# A nanobody against an HK97 gp10 family phage protein

The starting design was a 121-residue nanobody, modelled lying along a helix and the N-terminal stretch of an HK97 gp10 family phage protein from Micromonosporaceae. All structures and binding outcomes here came from computation, and none was measured.

Target: MARTKITFKPGALERIGRQAVEQFNAKMQPVMDEVFEECSGRPVGEVKPVLARHWTAGGGKPIPEPQLTRWAELISGGQRIVLRNGG

Starting design: QVQLVESGGGLVQAGGSLRLSCAASGYAFRIIVMGWFRQAPGKEREGVAAMTSLGTKILYADSVKGRFTISRDKGKNTVYLQMDSLKPEDTATYYCAALARRYGGGLSLHWGQGTQVTVSS

This is the structural model for those sequences.
């Protein structure tokens, strides 16, 4: 039973933030998998524009460097990108 | 690193209104949640209002529901707190808080320096 007045502590921001990240990652993981299926093994210069285009089309903000290159290198090398929750 | 700049505090008569703003700046991060906390002397810091960057979830403390409204500018990482029907018990230092994530990194909570709101009877 609630007592009288309810407020929230800083941990509530972390809780709703984790939920938002989980929802975003669930939405964007298929986007990343599609890029992997199209581009795995191709030169980084060919992967980067495909990755950038699919990511923004799927609702992401432009990926800043060096992260864009780092992800493209992994895909070029045959590694699937797994989007991580919370960290 | 994330920096938070607050403005809009001041002295106001009971029944009056104030609008606080907080702009987040920095490089290579994404804001996930922004909100407001407050602390009066001798009391614990308490949540006032918070919202996700997409606006899909909003929290209010019971004591401010119907009087305070949190909102944001979509393109500026700026959050506002409209405070109407102010009461002396709303007197406190108001702190902006932001939960941010770097690409490939974890979540971190950041605080502004605070802005004073004083409501006179």
């Amino acid at each position: 039973m609630a007592r009288t007045k309810i407020t929230f502590k800083p941990g509530a921001l972390e809780r709703i933030g984790r939920q938002a990240v989980e929802q975003f990652n669930a939405k964007m993981q298929p986007v990343m998998d599609e890029v992997f299926e199209e581009c795995s093994g191709r030169p980084v210069g060919e992967v980067k524009p495909v990755l950038a285009r699919h990511w923004t089309a799927g609702g992401g903000k432009p990926i800043p460097e060096p992260q864009l290159t780092r992800w493209a290198e992994l895909i070029s090398g045959g590694q699937r990108i797994v989007l991580r929750n919370g960290g | 690193q994330v920096q938070l700049v607050e403005s809009g505090g001041g002295l106001v008569q009971a029944g009056g209104s104030l609008r606080l703003s907080c702009a987040a700046s920095g490089y290579a991060f994404r804001i996930i949640v922004m909100g407001w906390f407050r602390q009066a002397p001798g009391k614990e810091r308490e949540g006032v209002a918070a919202m996700t960057s997409l606006g899909t979830k909003i929290l209010y403390a019971d004591s401010v529901k119907g009087r305070f409204t949190i909102s944001r500018d979509k393109g500026k990482n700026t959050v506002y707190l409209q405070m109407d029907s102010l009461k002396p018990e709303d007197t406190a230092t108001y702190y902006c808080a932001a939960l941010a994530r770097r690409y490939g990194g974890g979540l971190s909570l950041h605080w502004g320096q605070g802005t004073q709101v004083t409501v006179s009877s």

Residues are numbered sequentially along each chain, without an antibody numbering scheme. Edits always refer to the binder.

The framework supplied much of the interface. Binder G47 and D62 formed backbone hydrogen bonds with target F8 and I6, and G47 also bonded to target T7. Binder F37, A50 and L59 gathered around target F8. Along the helix, binder V33 met target L13 and I16, while binder I32 met target G17 and V21. In CDR3, L99, R101, Y103 and L107 rested against target E14, V21, P64 and R18, respectively.

Each variant was built on the best design so far, called the working design, and compared with it.

## CDR2 and the helix face

R30Q, T52M and K57H together appeared to leave predicted affinity lower. The longer M52 lay against target I16 and A20, where threonine had only grazed I16. However, H57 lost lysine's light touch on target Q19, and Q30 merely brushed target F24. Binder G47 also lost its hydrogen bond to target T7, so the local gain may have come at the expense of the fit elsewhere.

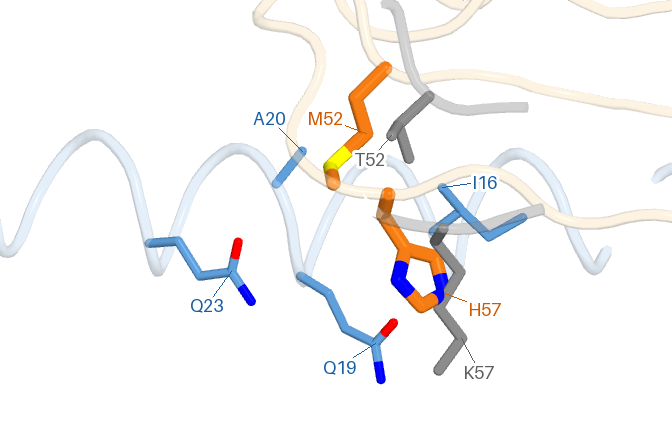
T52M and K57H near target I16, Q19, A20 and Q23, with old side chains in gray, new ones in orange and target residues in blue. Each close-up shows one of several predicted models, with close polar atoms joined by dashes; the text counts only contacts that most of the models share.

The forecast for R30K, L59G and R101K was a large impairment. The variant could not be placed on the target with confidence, so its contacts were unknown. Glycine removed the side chain that had covered target F8 and I16, and lysine lacked the branched tip of R101, which had bonded to the backbone of target R84. Either could have mattered, whereas R30 had held no lasting contact.

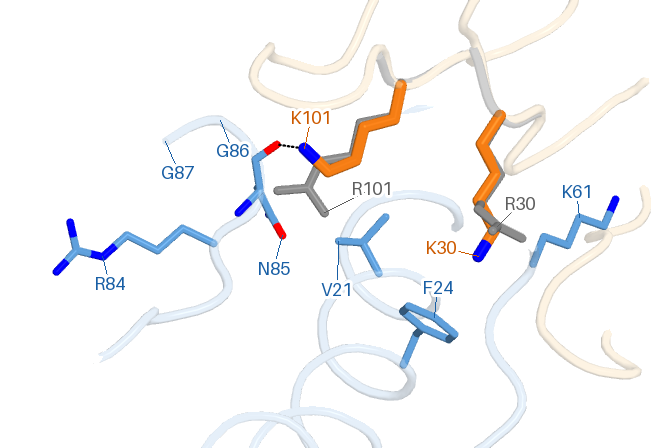
R101K and R30K with target V21, F24, K61 and R84 to G87.

Relative to the working design, L59F with L107D made a poorer predicted binder, again without a reliable pose. Phenylalanine may have been too bulky beside target F8 and I16. Aspartate offered a charge complementary to target R18, but gave up the nonpolar surface that leucine had laid against it.

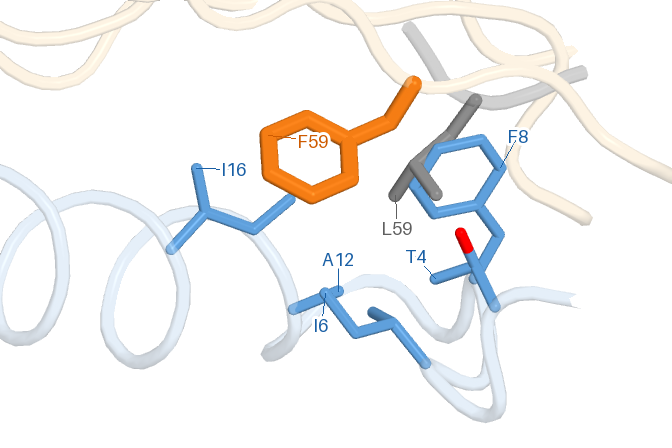
L59F beside target I6, F8, A12 and I16.

## The CDR1 and CDR3 loops

Had V33L and Y103R been adopted, the target was expected to be held about equally tightly. L33 only skimmed target L13 and I16, and R103 left target P64 for a faint touch on G86. New contacts, from binder Y27 to target P64 and binder F29 to target W55 and I63, perhaps compensated. The starting design remained the working design.

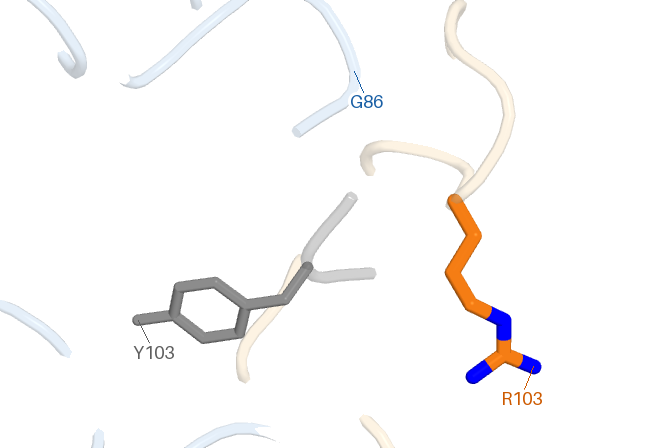
Y103R near target G86, with the old binder laid onto the new pose.

G55N, G106P and L107M seemed to raise predicted affinity, and all were carried forward. Where glycine had offered nothing, N55 rested on target A20 and hydrogen-bonded to Q23. The flexible M107 kept target R18 and also reached G17 and V21, while binder L54 settled against target A20 and V21. P106 made no lasting contact, though it may have stiffened the loop. No single edit could be credited.

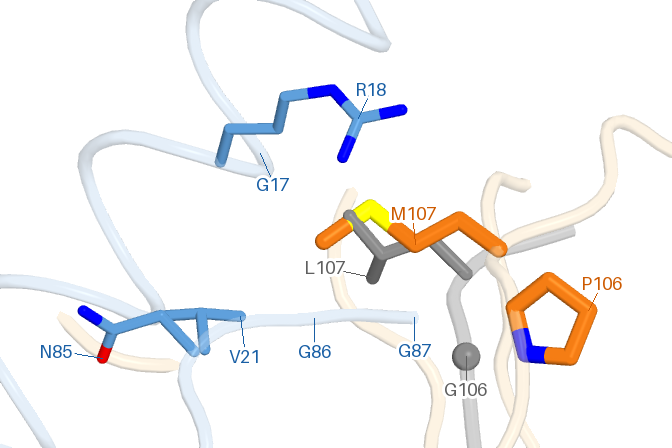
L107M and G106P with target G17, R18, V21 and N85 to G87.

For F29Y with R30I, the prediction was an improvement, and both edits joined the working design. Neither new side chain held a consistent contact in this model, and arginine's glancing touch on target F24 disappeared. The contacts did not explain the gain.

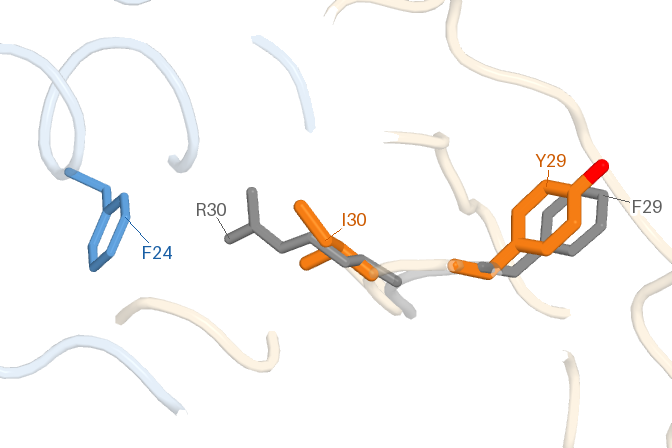
R30I and F29Y shown with target F24.

Against the updated working design, L99M, Y103F and L109P gave a poorer modelled binder. M99 added target L13 to its E14 contact, and F103 added target W55 and I63 to tyrosine's P64, Q67 and W71. Yet P109 lost leucine's light contact with target P10 and L13, and binder V33 and T52 slipped from target L13 and I16. Extra contacts at the edited sites did not ensure a better interface overall.

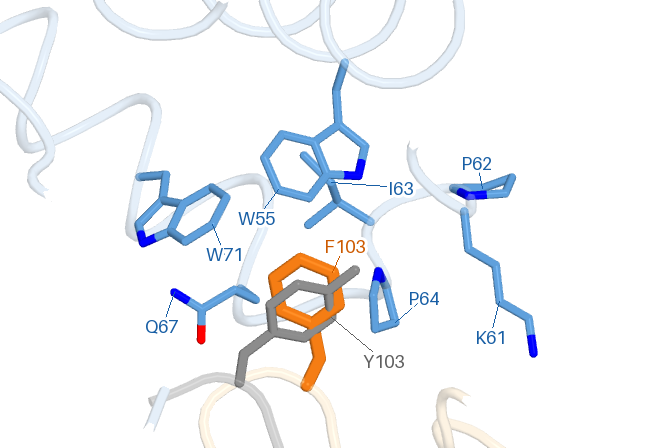
Y103F among target W55, I63, P64, Q67 and W71.

With I32Q, R101N and P106Y in place, a weaker hold was expected. The polar Q32 kept target V21 but lost G17. The short N101 gave up arginine's hydrogen bonds to the backbone of target R84 and N85. Although Y106 reached target G86, binder L54 lost its contacts with target A20, V21 and F24, suggesting a looser fit along the helix.

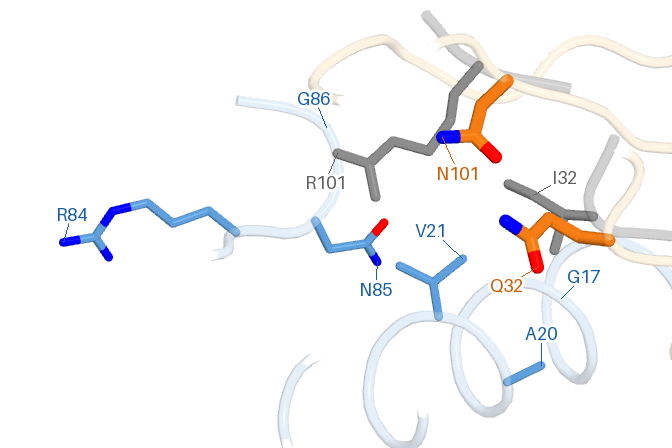
I32Q and R101N with target G17, A20, V21 and R84 to G86.

## The aromatic patches

Y27K, L59I and L99I appeared to lower predicted affinity. K27 lost tyrosine's hydrogen bond to the backbone of target E65. I59 kept target F8 and I16, and I99 added target L13 to E14, but binder G47 and A61 lost contacts with target T7. Isoleucine branches closer to the backbone than leucine, which may have disturbed the fit.

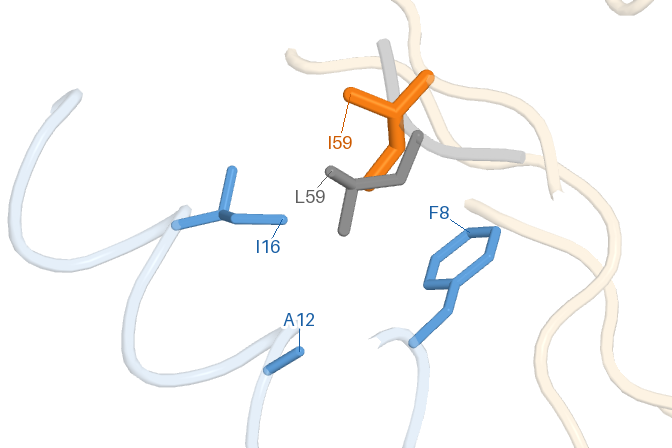
L59I beside target F8, A12 and I16.

The computed verdict on S53I with L54Y was an improvement, and both were kept. I53, like the serine before it, stayed clear of the target. Y54 exchanged leucine's contacts with target A20 and V21 for one with Q23, while retaining F24. Binder Y103 gained target F24 and W55, and a potentially repulsive approach between binder R72 and target K61 disappeared. The clustering of aromatic rings plausibly helped.

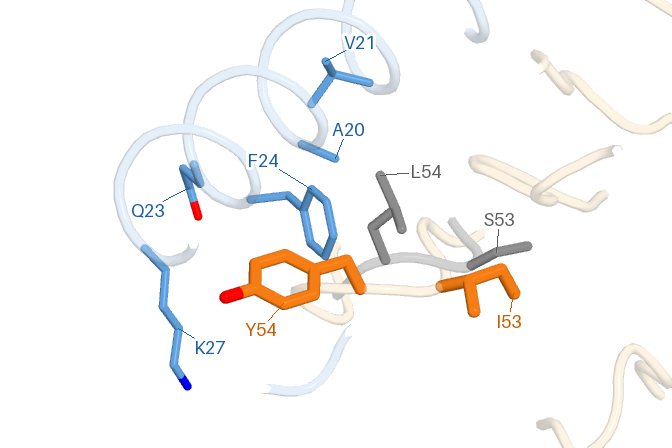
L54Y and S53I with target A20, V21, Q23, F24 and K27.

Compared with this working design, Y27R and Y103L made a far poorer predicted binder. R27 lost the bond to the backbone of target E65. Y103 had nestled among target F24, W55, I63, P64 and W71, hydrogen-bonding to W55 and the K61 backbone. Leucine kept some of that nonpolar contact, but lost target F24 and P64 and had no hydroxyl for bonding.

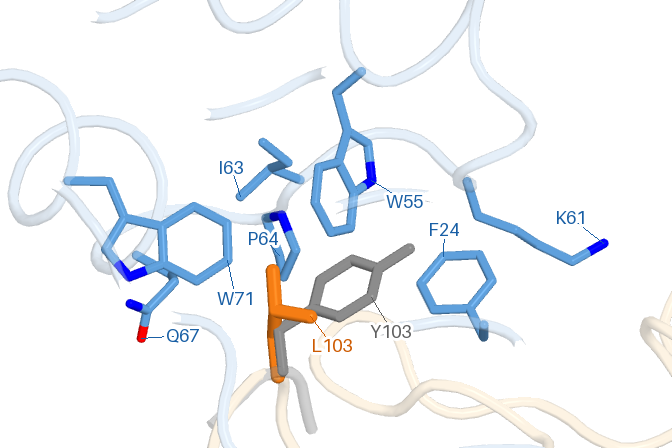
Y103L among target F24, W55, K61, I63, P64 and W71.

## Around V21 and the target's tail

Adopting A28Y and R101N was expected to weaken the hold greatly. Y28 met target P64 just as alanine had, while N101 lost target V21. Binder Y27, Y54 and Y103 also lost their links to target E65, Q23 and F24, respectively. Added bulk at 28, lost reach at 101, or both may have displaced these tyrosines.

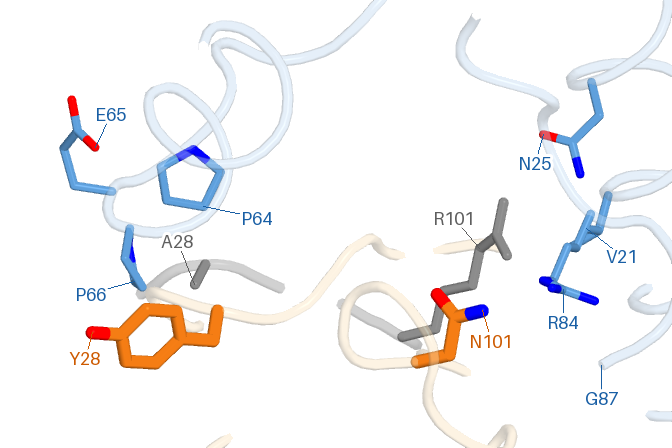
A28Y and R101N with target V21, N25, P64, E65 and R84.

R101K, G105I and P106Y seemed to leave predicted affinity far lower. K101 only grazed target V21 and G86, and neither I105 nor Y106 kept the earlier light touch on target G87. Binder Y103 lost target F24 and its bond to the K61 backbone. Keeping a positive charge at 101 was not enough here, and replacing glycine and proline may have reshaped the loop.

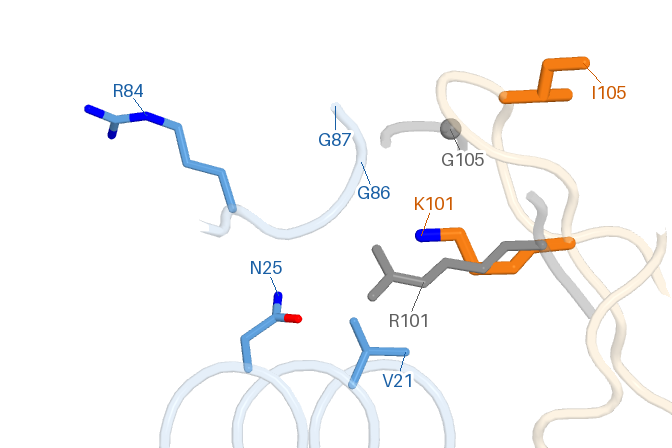
R101K and G105I with target V21, N25, R84, G86 and G87.

## Along the helix

For L59R with M107E, the modelled result was a large impairment. R59 still lay against target F8 and I16, but brought a charge to a nonpolar patch, and binder V33 and A50 lost target L13. E107 only brushed target R18 and V21. As with aspartate earlier, an acid near that arginine showed no sign of replacing nonpolar contact.

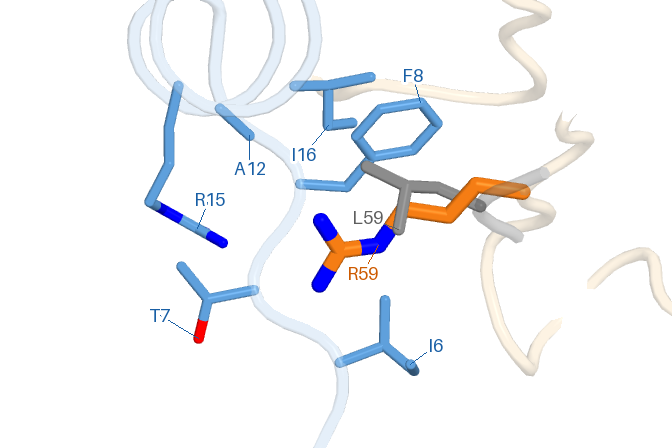
L59R beside target I6, F8, A12, R15 and I16.

Relative to the working design, V33I with P106S gave a much poorer computed binder. I33 added target G17 to valine's L13 and I16, while S106 traded proline's faint touch on target G87 for one on G86. Binder E46 and G47 lost contacts with target T7, and binder A28 left target P64. Crowding at 33 or a looser CDR3 could have been responsible.

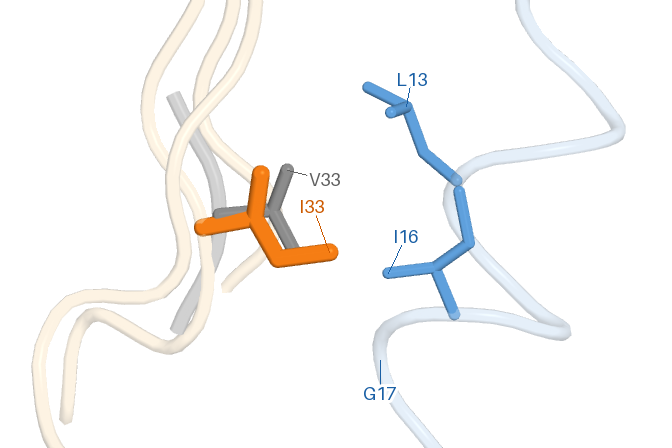
V33I against target L13, I16 and G17.

Had T52A, Y54L and K57T been adopted, the predicted hold would have been weaker. A52 only skimmed target I16 and A20, which threonine had covered. L54 returned to target A20 and V21, keeping F24 but leaving Q23. T57 kept target I16 but lost lysine's hydrogen bond to Q19. These smaller side chains apparently covered the helix less well.

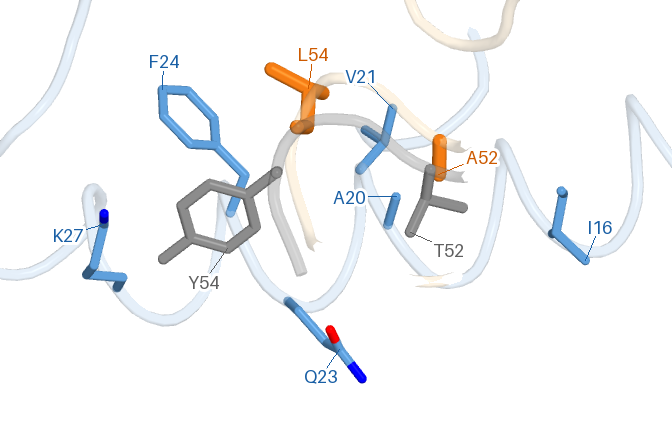
Y54L and T52A with target I16, A20, V21, Q23 and F24.

T52A with R101L appeared to leave predicted affinity far lower. A52 again had little purchase on target I16 and A20, and L101 lay against target G86 instead of V21. Binder Y54 lost target Q23, and binder E46 and G47 lost contacts with target T7. Shortening both side chains may have removed support at separate points on the helix.

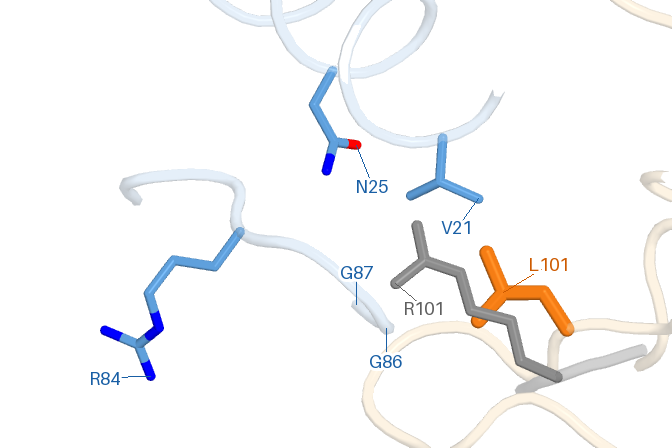
R101L with target V21, N25, R84, G86 and G87.

## What the target favored

The best design carried F29Y, R30I, S53I, L54Y, G55N, G106P and L107M. It was predicted to bind far better than the start, with a confidently modelled interface.

Final design: QVQLVESGGGLVQAGGSLRLSCAASGYAYIIIVMGWFRQAPGKEREGVAAMTIYNTKILYADSVKGRFTISRDKGKNTVYLQMDSLKPEDTATYYCAALARRYGGPMSLHWGQGTQVTVSS

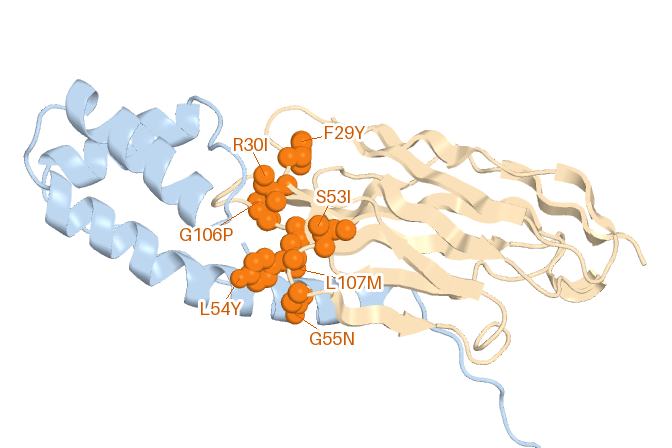
The whole final complex, with the target pale blue, the binder pale orange and the side chains that differ from the start as orange spheres.

Because edits came in groups, the preferences at single positions remain inferences. The predictions favored keeping the framework's backbone bonds, from binder G47 and D62 to target F8 and I6, and a snug nonpolar surface of binder I32, V33, F37, A50 and L59 against target F8 and the helix. In CDR2, they favored threonine at 52 against target I16 and A20, tyrosine at 54 beside target F24, and hydrogen-bonding side chains, N55 and K57, toward target Q23 and Q19.

They also favored binder Y27 bonding to the backbone of target E65, and Y103 supplying both a ring and a hydroxyl to the pocket around target W55, although arginine had been tolerated there in an early variant. Binder R101 suited target V21, and the long, uncharged M107 suited target R18.

The changes to avoid, on these predictions, were those found only in poorer variants: replacing L59 or R101, putting an acid at 107 or a positive charge at 27, shrinking T52, and giving up P106 once it was in place.